# Designing a minibinder against a MIP18 family-like protein

How does a small helical protein grip a surface that is oily in some places and polar in others? The target, a MIP18 family-like domain-containing protein from Actinomycetes, offers loops with exposed backbone beside a helical stretch mixing leucines and arginines. A binder has to cover the greasy parts without leaving polar groups buried and unpaired.

All structures and binding effects here are computed and would need confirming at the bench.

The target: MNRGWSLPVDLAPDVERHLDQIVDPCSTASVLSMSILAMGLIRDVTSSDDGVLTVHLRLTSPSCMMVGYIAREATQRLRTLPGVTDVVVAPDEGLDWDPSMMDAAVAEERNKRLRLLDLSNVIA

The 66-residue starting binder: REREVLKDLARVYRDDPDAFKDAHRDRARELRDRGEMDMRLMGLMHDLMDLYKNGEDAKIRAVADA

Computed backbone of the complex, before any changes:
């Protein structure tokens, strides 16, 4: 079983492979080279009858300004797949993501880095 | 100023943690609408949200008290 996406099973592995190559550009995920797939940012990927893929993003923060980067990377990569005519990236408001949605392999490494973060000192 | 934005949001958390997510979203929207969001402020606000989502209560409160 794939990640429970609404894609045909023959397309899903290729979509996953491409999305796993896109590093989340935001904050700690970027420093640790964690992909948007590993970070759990992909809520769903759907396809239309005419080959349009919609990538539904679950953002980690409402302050994210990097959706344009993710959209460009996803479009460039996914348009190479057979039957794909276009790619649309649809972000949410950045309120629903939770750390439990990350791949377990990356969650502990992220926790360690956040424990070292001291924002009160950075803004002093 | 970045300092005031971060402290204001951290103080919302200190007063009522359940209000933090909506306040963060509203503030980010206001800053973007006014053209006052830059990459440094975005990164700092993102870091504060990361601390919130990861349950780092003491670190957020330290920002409120700074």
């Amino acid at each position: 079983m794939n990640r429970g996406w609404s894609l045909p099973v023959d397309l899903a592995p290729d979509v996953e492979r491409h999305l796993d190559q896109i590093v989340d550009p935001c904050s700690t995920a970027s420093v640790l080279s964690m992909s948007i797939l590993a970070m759990g940012l992909i809520r769903d990927v759907t396809s239309s009858d005419d080959g349009v893929l919609t990538v539904h993003l679950r953002l980690t923060s409402p302050s994210c300004m990097m959706v344009g980067y993710i959209a460009r990377e996803a479009t460039q990569r996914l348009r190479t797949l057979p039957g794909v005519t276009d790619v649309v990236v649809a972000p949410d408001e950045g309120l629903d993501w939770d750390p439990s949605m990350m791949d377990a392999a990356v969650a502990e490494e992220r926790n360690k880095r956040l424990r070292l973060l001291d924002l009160s000192n950075v803004i002093a | 100023r970045e300092r005031e934005v971060l402290k204001d949001l951290a103080r919302v958390y200190r007063d009522d943690p359940d209000a933090f997510k909506d306040a963060h979203r509203d503030r980010a929207r206001e800053l973007r609408d006014r053209g006052e969001m830059d990459m440094r402020l975005m990164g700092l606000m993102h870091d504060l949200m990361d601390l919130y989502k990861n349950g780092e209560d003491a670190k957020i409160r330290a920002v409120a008290d700074a």

Each round makes substitutions in the parent, the best binder so far. Because they come in pairs, any explanation is an inference.

1. Histidine 24 goes to glutamine and aspartate 38 to valine. His24 only grazes the target's Ser61, Pro62 and Ser63, and Asp38 its Met65. What happens to binding? It is predicted to be far weaker, and no reliable complex emerges. Such faint contacts do not explain the loss.

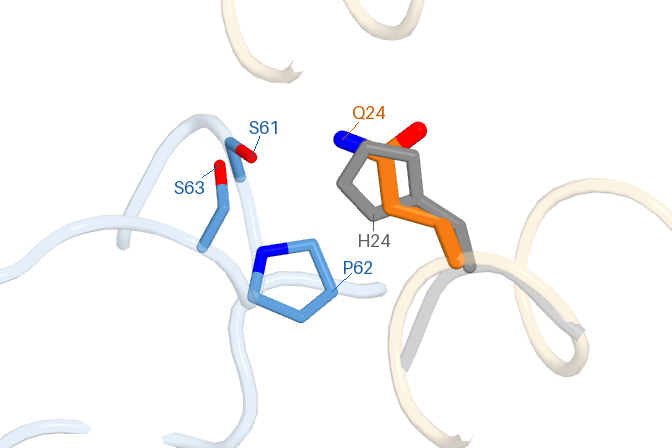
Histidine 24 to glutamine, overlaid on the parent's pose near target Ser61, Pro62 and Ser63, with the old side chain gray, the new one orange and target residues blue. The close-ups each come from a single predicted structure, whose polar contacts are dashed; the discussion ignores those that don't recur across predictions.

2. Arginine 3 goes to tryptophan and methionine 37 to histidine. Arg3 lies against the target's Ile123 and hydrogen-bonds to its backbone, while Met37 touches target Met65. What does this do to binding? Predicted binding strengthens, and both substitutions are kept. Trp3 gives up the hydrogen bond but stays on Ile123, joined by the binder's Lys7, and His37 still meets Met65. A broad ring may suit the nonpolar isoleucine.

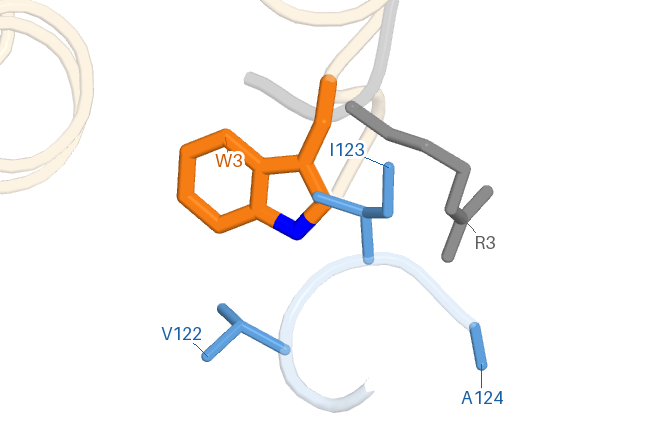
Arginine 3 to tryptophan, with target Val122, Ile123 and Ala124.

3. Arginine 32 and lysine 59 both go to alanine. Arg32 hydrogen-bonds to the backbone of target Pro62, and Lys59 to that of target Arg115 and Leu117. Where does the variant land against the parent? Far below it in predicted binding, with no dependable pose. Alanine's methyl group cannot supply these bonds, so one or both anchors probably matter.

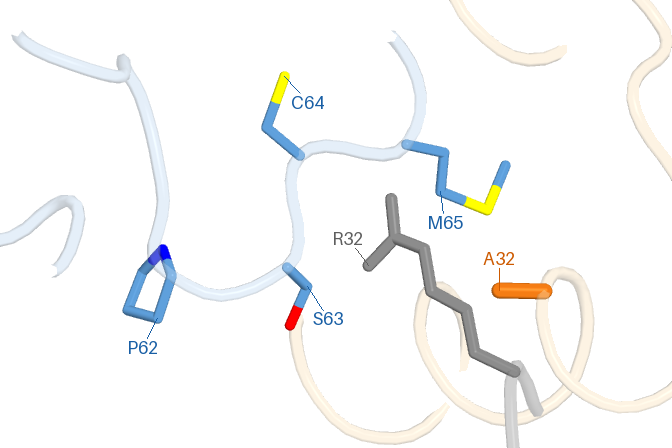
Arginine 32 to alanine, with target Pro62 through Met65.

4. Arginine 40 goes to asparagine and lysine 59 to methionine. Arg40 brushes target Val122, while Lys59 both bonds to and rests against target Arg115 and Leu117. Does this outperform the parent? No, it is predicted to do much worse and cannot be placed with confidence. Methionine has similar reach but no amine, which hints that Lys59's hydrogen bonds count.

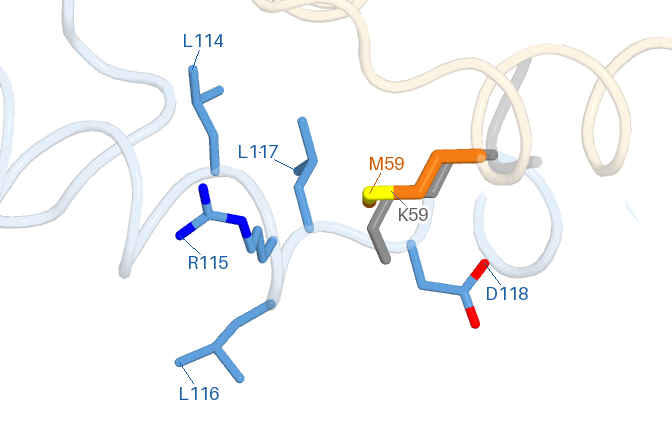
Lysine 59 to methionine, with target Leu114 through Asp118.

5. Alanine 28 goes to leucine and arginine 32 to lysine. Ala28 sits against target Pro62 and Ser63, near Arg32's backbone bond. Does this damage the interface? Yes, predicted binding suffers badly, and the pose is uncertain. Leucine may crowd the loop, or lysine may be unable to reproduce arginine's bonding geometry.

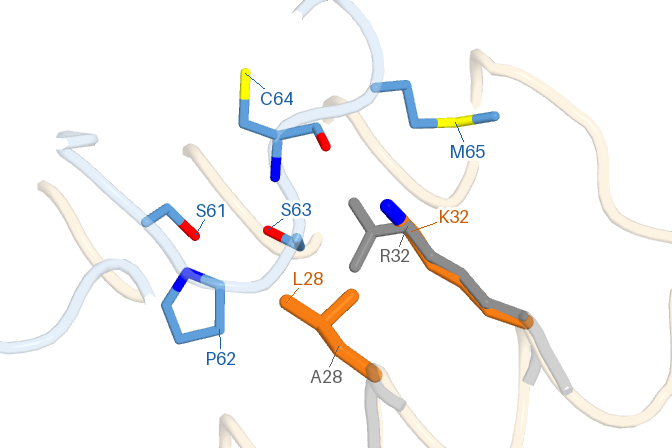
Alanine 28 to leucine and arginine 32 to lysine, overlaid on the parent's pose near target Ser61 through Met65.

6. Histidine 24 and methionine 49 both go to threonine. His24 now hydrogen-bonds to target Ser61 and Ser63 and touches Pro62, while Met49 covers Ser61 and Pro62. The effect on binding? A steep predicted drop, without a convincing complex. Threonine may be too short to reach the loop, and its branching is unfavorable in helices.

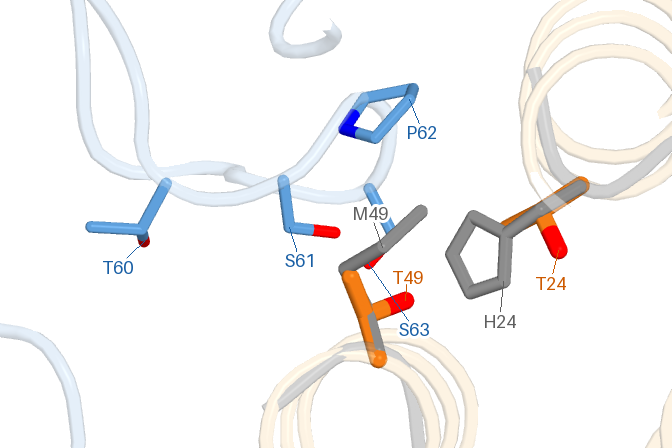
Histidine 24 and methionine 49 to threonine, overlaid on the parent's pose near target Thr60 through Ser63.

7. Histidine 37 goes back to methionine, and glutamate 56 to glutamine. These loop residues touch target Met65 and Arg115, respectively. What follows for binding? It is modelled as much weaker, with no trustworthy pose. Losing a negative charge near Arg115 could contribute, but the contacts leave the cause open.

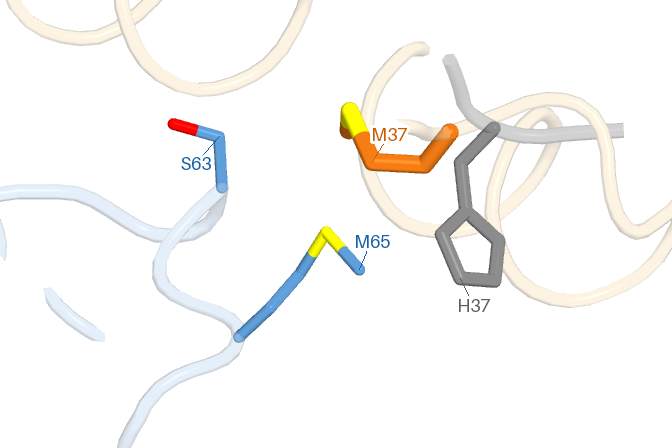
Histidine 37 to methionine, with target Ser63 and Met65.

8. Arginine 32 goes to phenylalanine and lysine 53 to tyrosine. Arg32 bonds to the target's Pro62 backbone; Lys53 bonds to its Leu95 and Trp97 backbone and lies against Trp97 and Pro99. How does this rank against the parent? Below it, by prediction. Phe32 rests on target Ser63 and Met65, and Tyr53 trades Leu95 for the target's Thr60 backbone. The new packing may not repay arginine's lost bond.

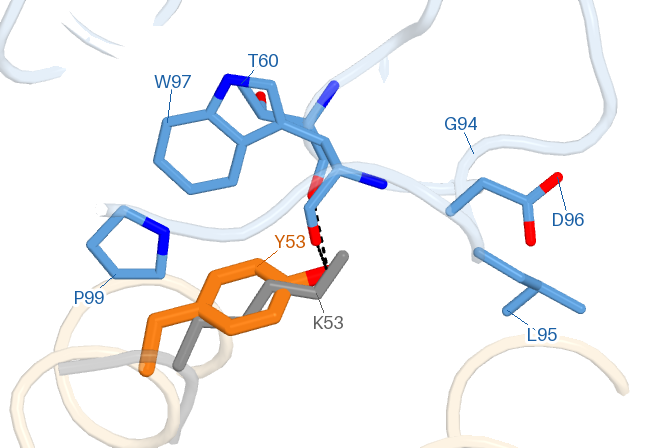
Lysine 53 to tyrosine, with target Thr60, Gly94 through Trp97, and Pro99.

9. Arginine 29 goes to tyrosine and asparagine 54 to methionine. Arg29 forms a salt bridge with target Glu93, while Asn54 hydrogen-bonds to target Arg110 and Asn111 and touches Leu114. Does the variant beat the parent? No, its predicted binding is weaker and its placement unsure. Tyrosine lacks the charge and methionine the amide, so polar partners probably go unsatisfied.

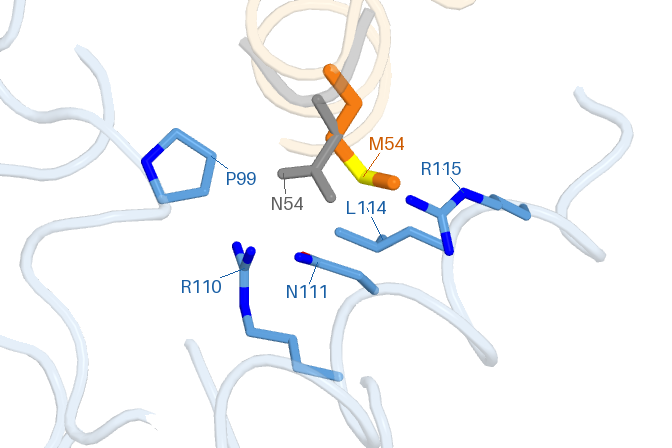
Asparagine 54 to methionine, with target Pro99, Arg110, Asn111, Leu114 and Arg115.

10. Methionine 42 and valine 63 both go to leucine. Met42 lies on target Ser63 and Met65, and Val63 on target Leu119 and Ile123. Is the interface harmed? Yes, binding is expected to suffer, and no firm pose appears. Both positions stay hydrophobic, which suggests that shape matters at one or both.

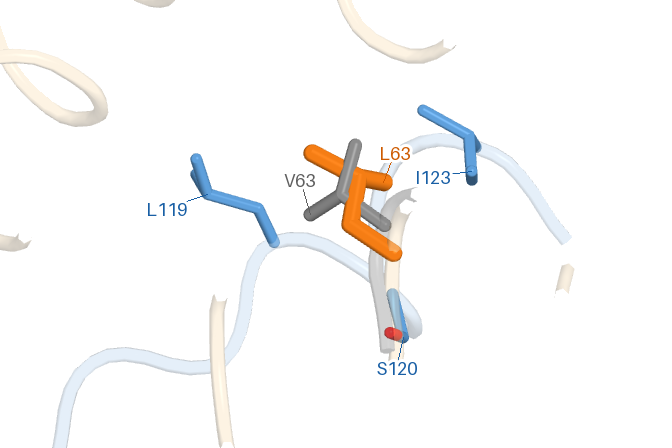
Valine 63 to leucine, with target Leu119, Ser120 and Ile123.

11. Aspartate 47 goes to glutamine and lysine 53 to asparagine. Asp47 sits against target Leu117 and Leu119, while Lys53 reaches target Leu95, Trp97 and Pro99. And binding? It is predicted to improve, and this becomes the parent. Gln47 keeps both leucine contacts, plausibly at a lower cost than burying a charge. Asn53 touches Trp97 and bonds to the target's Thr60 backbone, though Tyr53 made that bond too, so it cannot be the whole story.

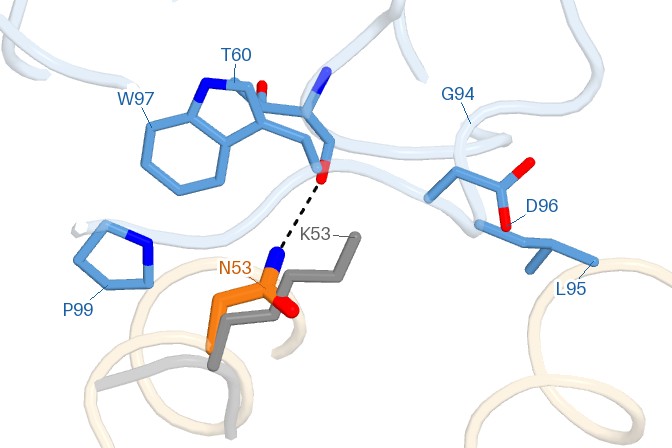
Lysine 53 to asparagine, with target Thr60, Gly94 through Trp97, and Pro99.

12. Histidine 37 goes to methionine and asparagine 53 to histidine. His37 touches target Met65, and Asn53 meets target Thr60 and Trp97. How does binding respond? It weakens in the model. These contacts survive and His53 adds target Pro99, but the binder's Arg32 loses a bond to the target's Cys64 backbone. A ring at 53 may fit less well, although the return to Met37 has now featured in two setbacks.

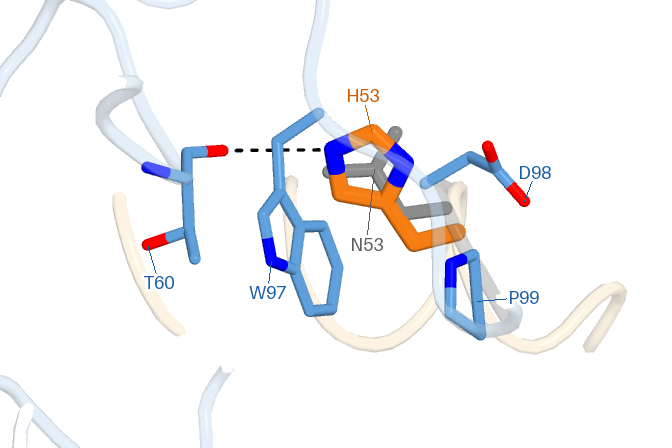
Asparagine 53 to histidine, with target Thr60, Trp97, Asp98 and Pro99.

13. Leucine 44 goes to alanine and leucine 51 to phenylalanine. Leu44 contacts target Val122, and Leu51 target Leu114, Leu117 and Leu119. Where does this variant fall? Beneath the parent in predicted binding. Ala44 leaves Val122 and only skims Leu119. Phe51 keeps the same partners, but its bulk may displace neighbors, since the binder's Gln47 and Asp50 lose contact with Leu117 and Leu114, respectively.

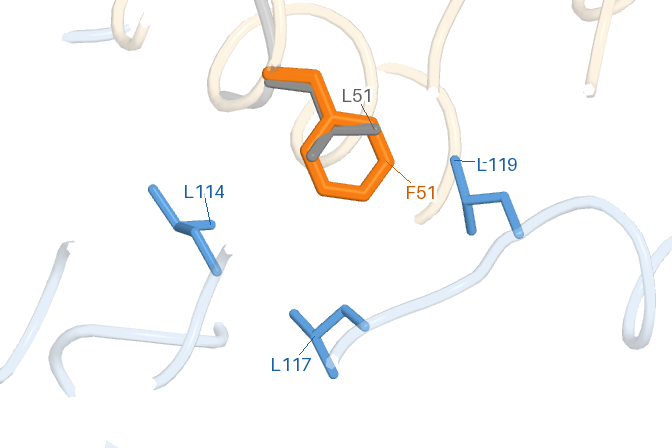
Leucine 51 to phenylalanine, with target Leu114, Leu117 and Leu119.

14. Methionine 39 goes to phenylalanine and histidine 46 to lysine. Met39 touches target Met65, while His46 nestles among target Cys26, Ser61 and Cys64 and hydrogen-bonds to Thr60. Is this a stronger binder? No, it is computed to be weaker. Phe39 holds Met65, but Lys46 loses Thr60, Ser61 and Cys64 and brings positive charge near target Arg110. Poorer fit and repulsion are likely causes.

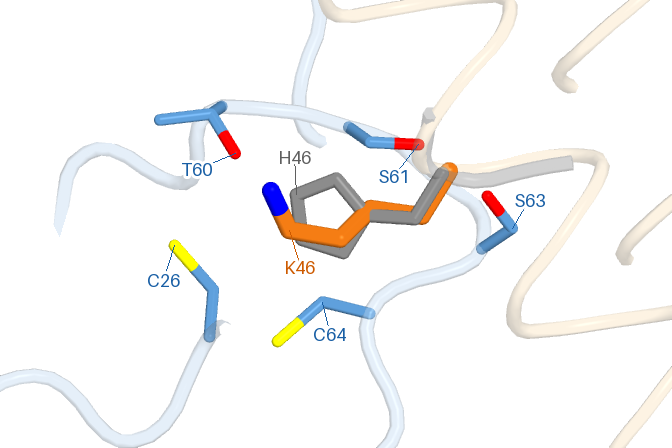
Histidine 46 to lysine, with target Cys26, Thr60, Ser61, Ser63 and Cys64.

15. Methionine 39 goes to proline and glutamate 56 to leucine. Met39 rests on target Met65, and Glu56 now scarcely reaches target Arg115. Does the interface suffer? No, predicted binding benefits, and both substitutions carry forward. Leu56 settles against target Leu114 and Arg115, probably using the arginine's hydrocarbon stem. Pro39 nearly lets go of Met65 but may steady the start of its helix.

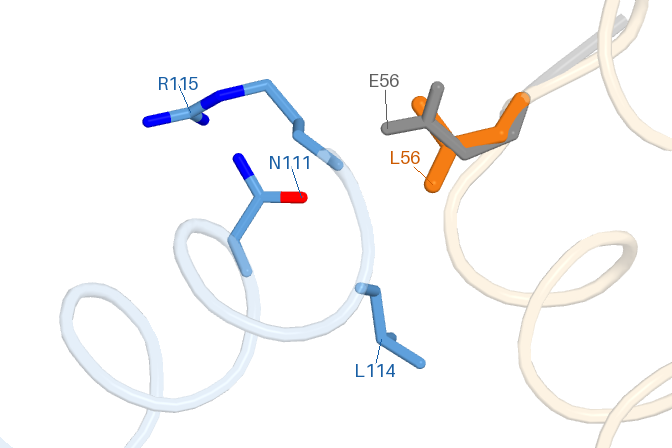
Glutamate 56 to leucine, with target Asn111, Leu114 and Arg115.

16. Methionine 42 goes to isoleucine and leucine 56 to glutamine. Met42 covers target Ser63 and Met65, and Leu56 target Leu114 and Arg115. What becomes of binding? The prediction falls sharply. Ile42 loses Ser63, Gln56 all but leaves its partners, and the binder's Arg32 drops its bond to target Cys64. Looser packing at both patches may be responsible.

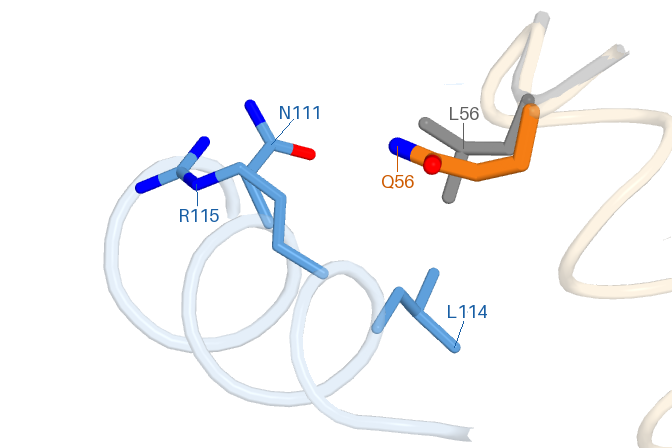
Leucine 56 to glutamine, with target Asn111, Leu114 and Arg115.

17. Methionine 42 goes to aspartate and leucine 56 to isoleucine, from those same parent contacts. What is the consequence for binding? It is predicted to be far weaker. Ile56 keeps target Leu114 and Arg115, but Asp42 loses target Ser63, and the binder's His24 and Arg32 lose bonds to that loop. This points toward position 42 without isolating it.

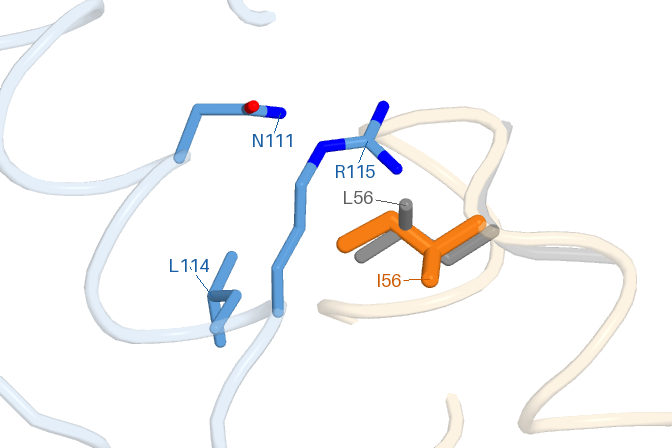
Leucine 56 to isoleucine, with target Asn111, Leu114 and Arg115.

The best design comes from round 15 and carries Trp3, His37, Pro39, Gln47, Asn53 and Leu56. Its predicted binding is far better than the starting binder's, with a confidently modelled interface.

Its sequence: REWEVLKDLARVYRDDPDAFKDAHRDRARELRDRGEHDPRLMGLMHQLMDLYNNGLDAKIRAVADA

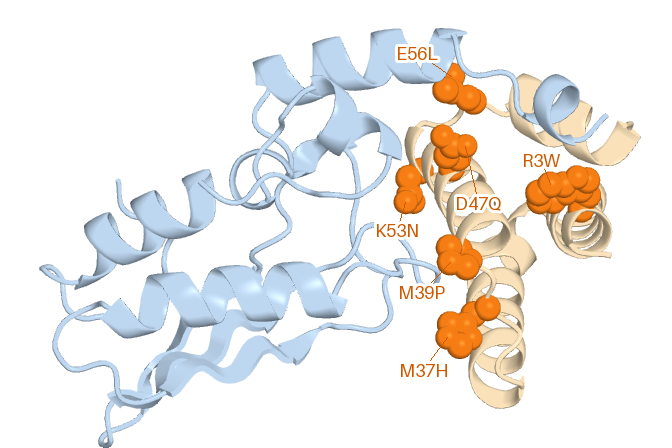
The final complex, with the target pale blue, the binder pale orange and side chains that differ from the start as orange spheres.

What does this target want? Along its Thr60 to Met65 loop, the predictions favor a close fit from the binder: hydrogen-bonding histidines at 24 and 46, a small residue at 28, arginine at 32, histidine at 37 and flexible methionines at 42 and 49. Asparagine at 53 bridges target Thr60 and Trp97.

Against the target's Leu114 to Ile123 stretch, they favor binder tryptophan at 3, leucines at 44, 51 and 56, valine at 63 and neutral glutamine at 47. Polar anchors complete the interface, with binder Arg29 on target Glu93, Asp50 and Asn54 on target Arg110, and Lys59 on the target's backbone.

The predictions argue against removing these anchors, adding positive charge near target Arg110, enlarging snug residues or replacing the binder's Met42. Each substitution was tested with a partner, so these preferences remain provisional.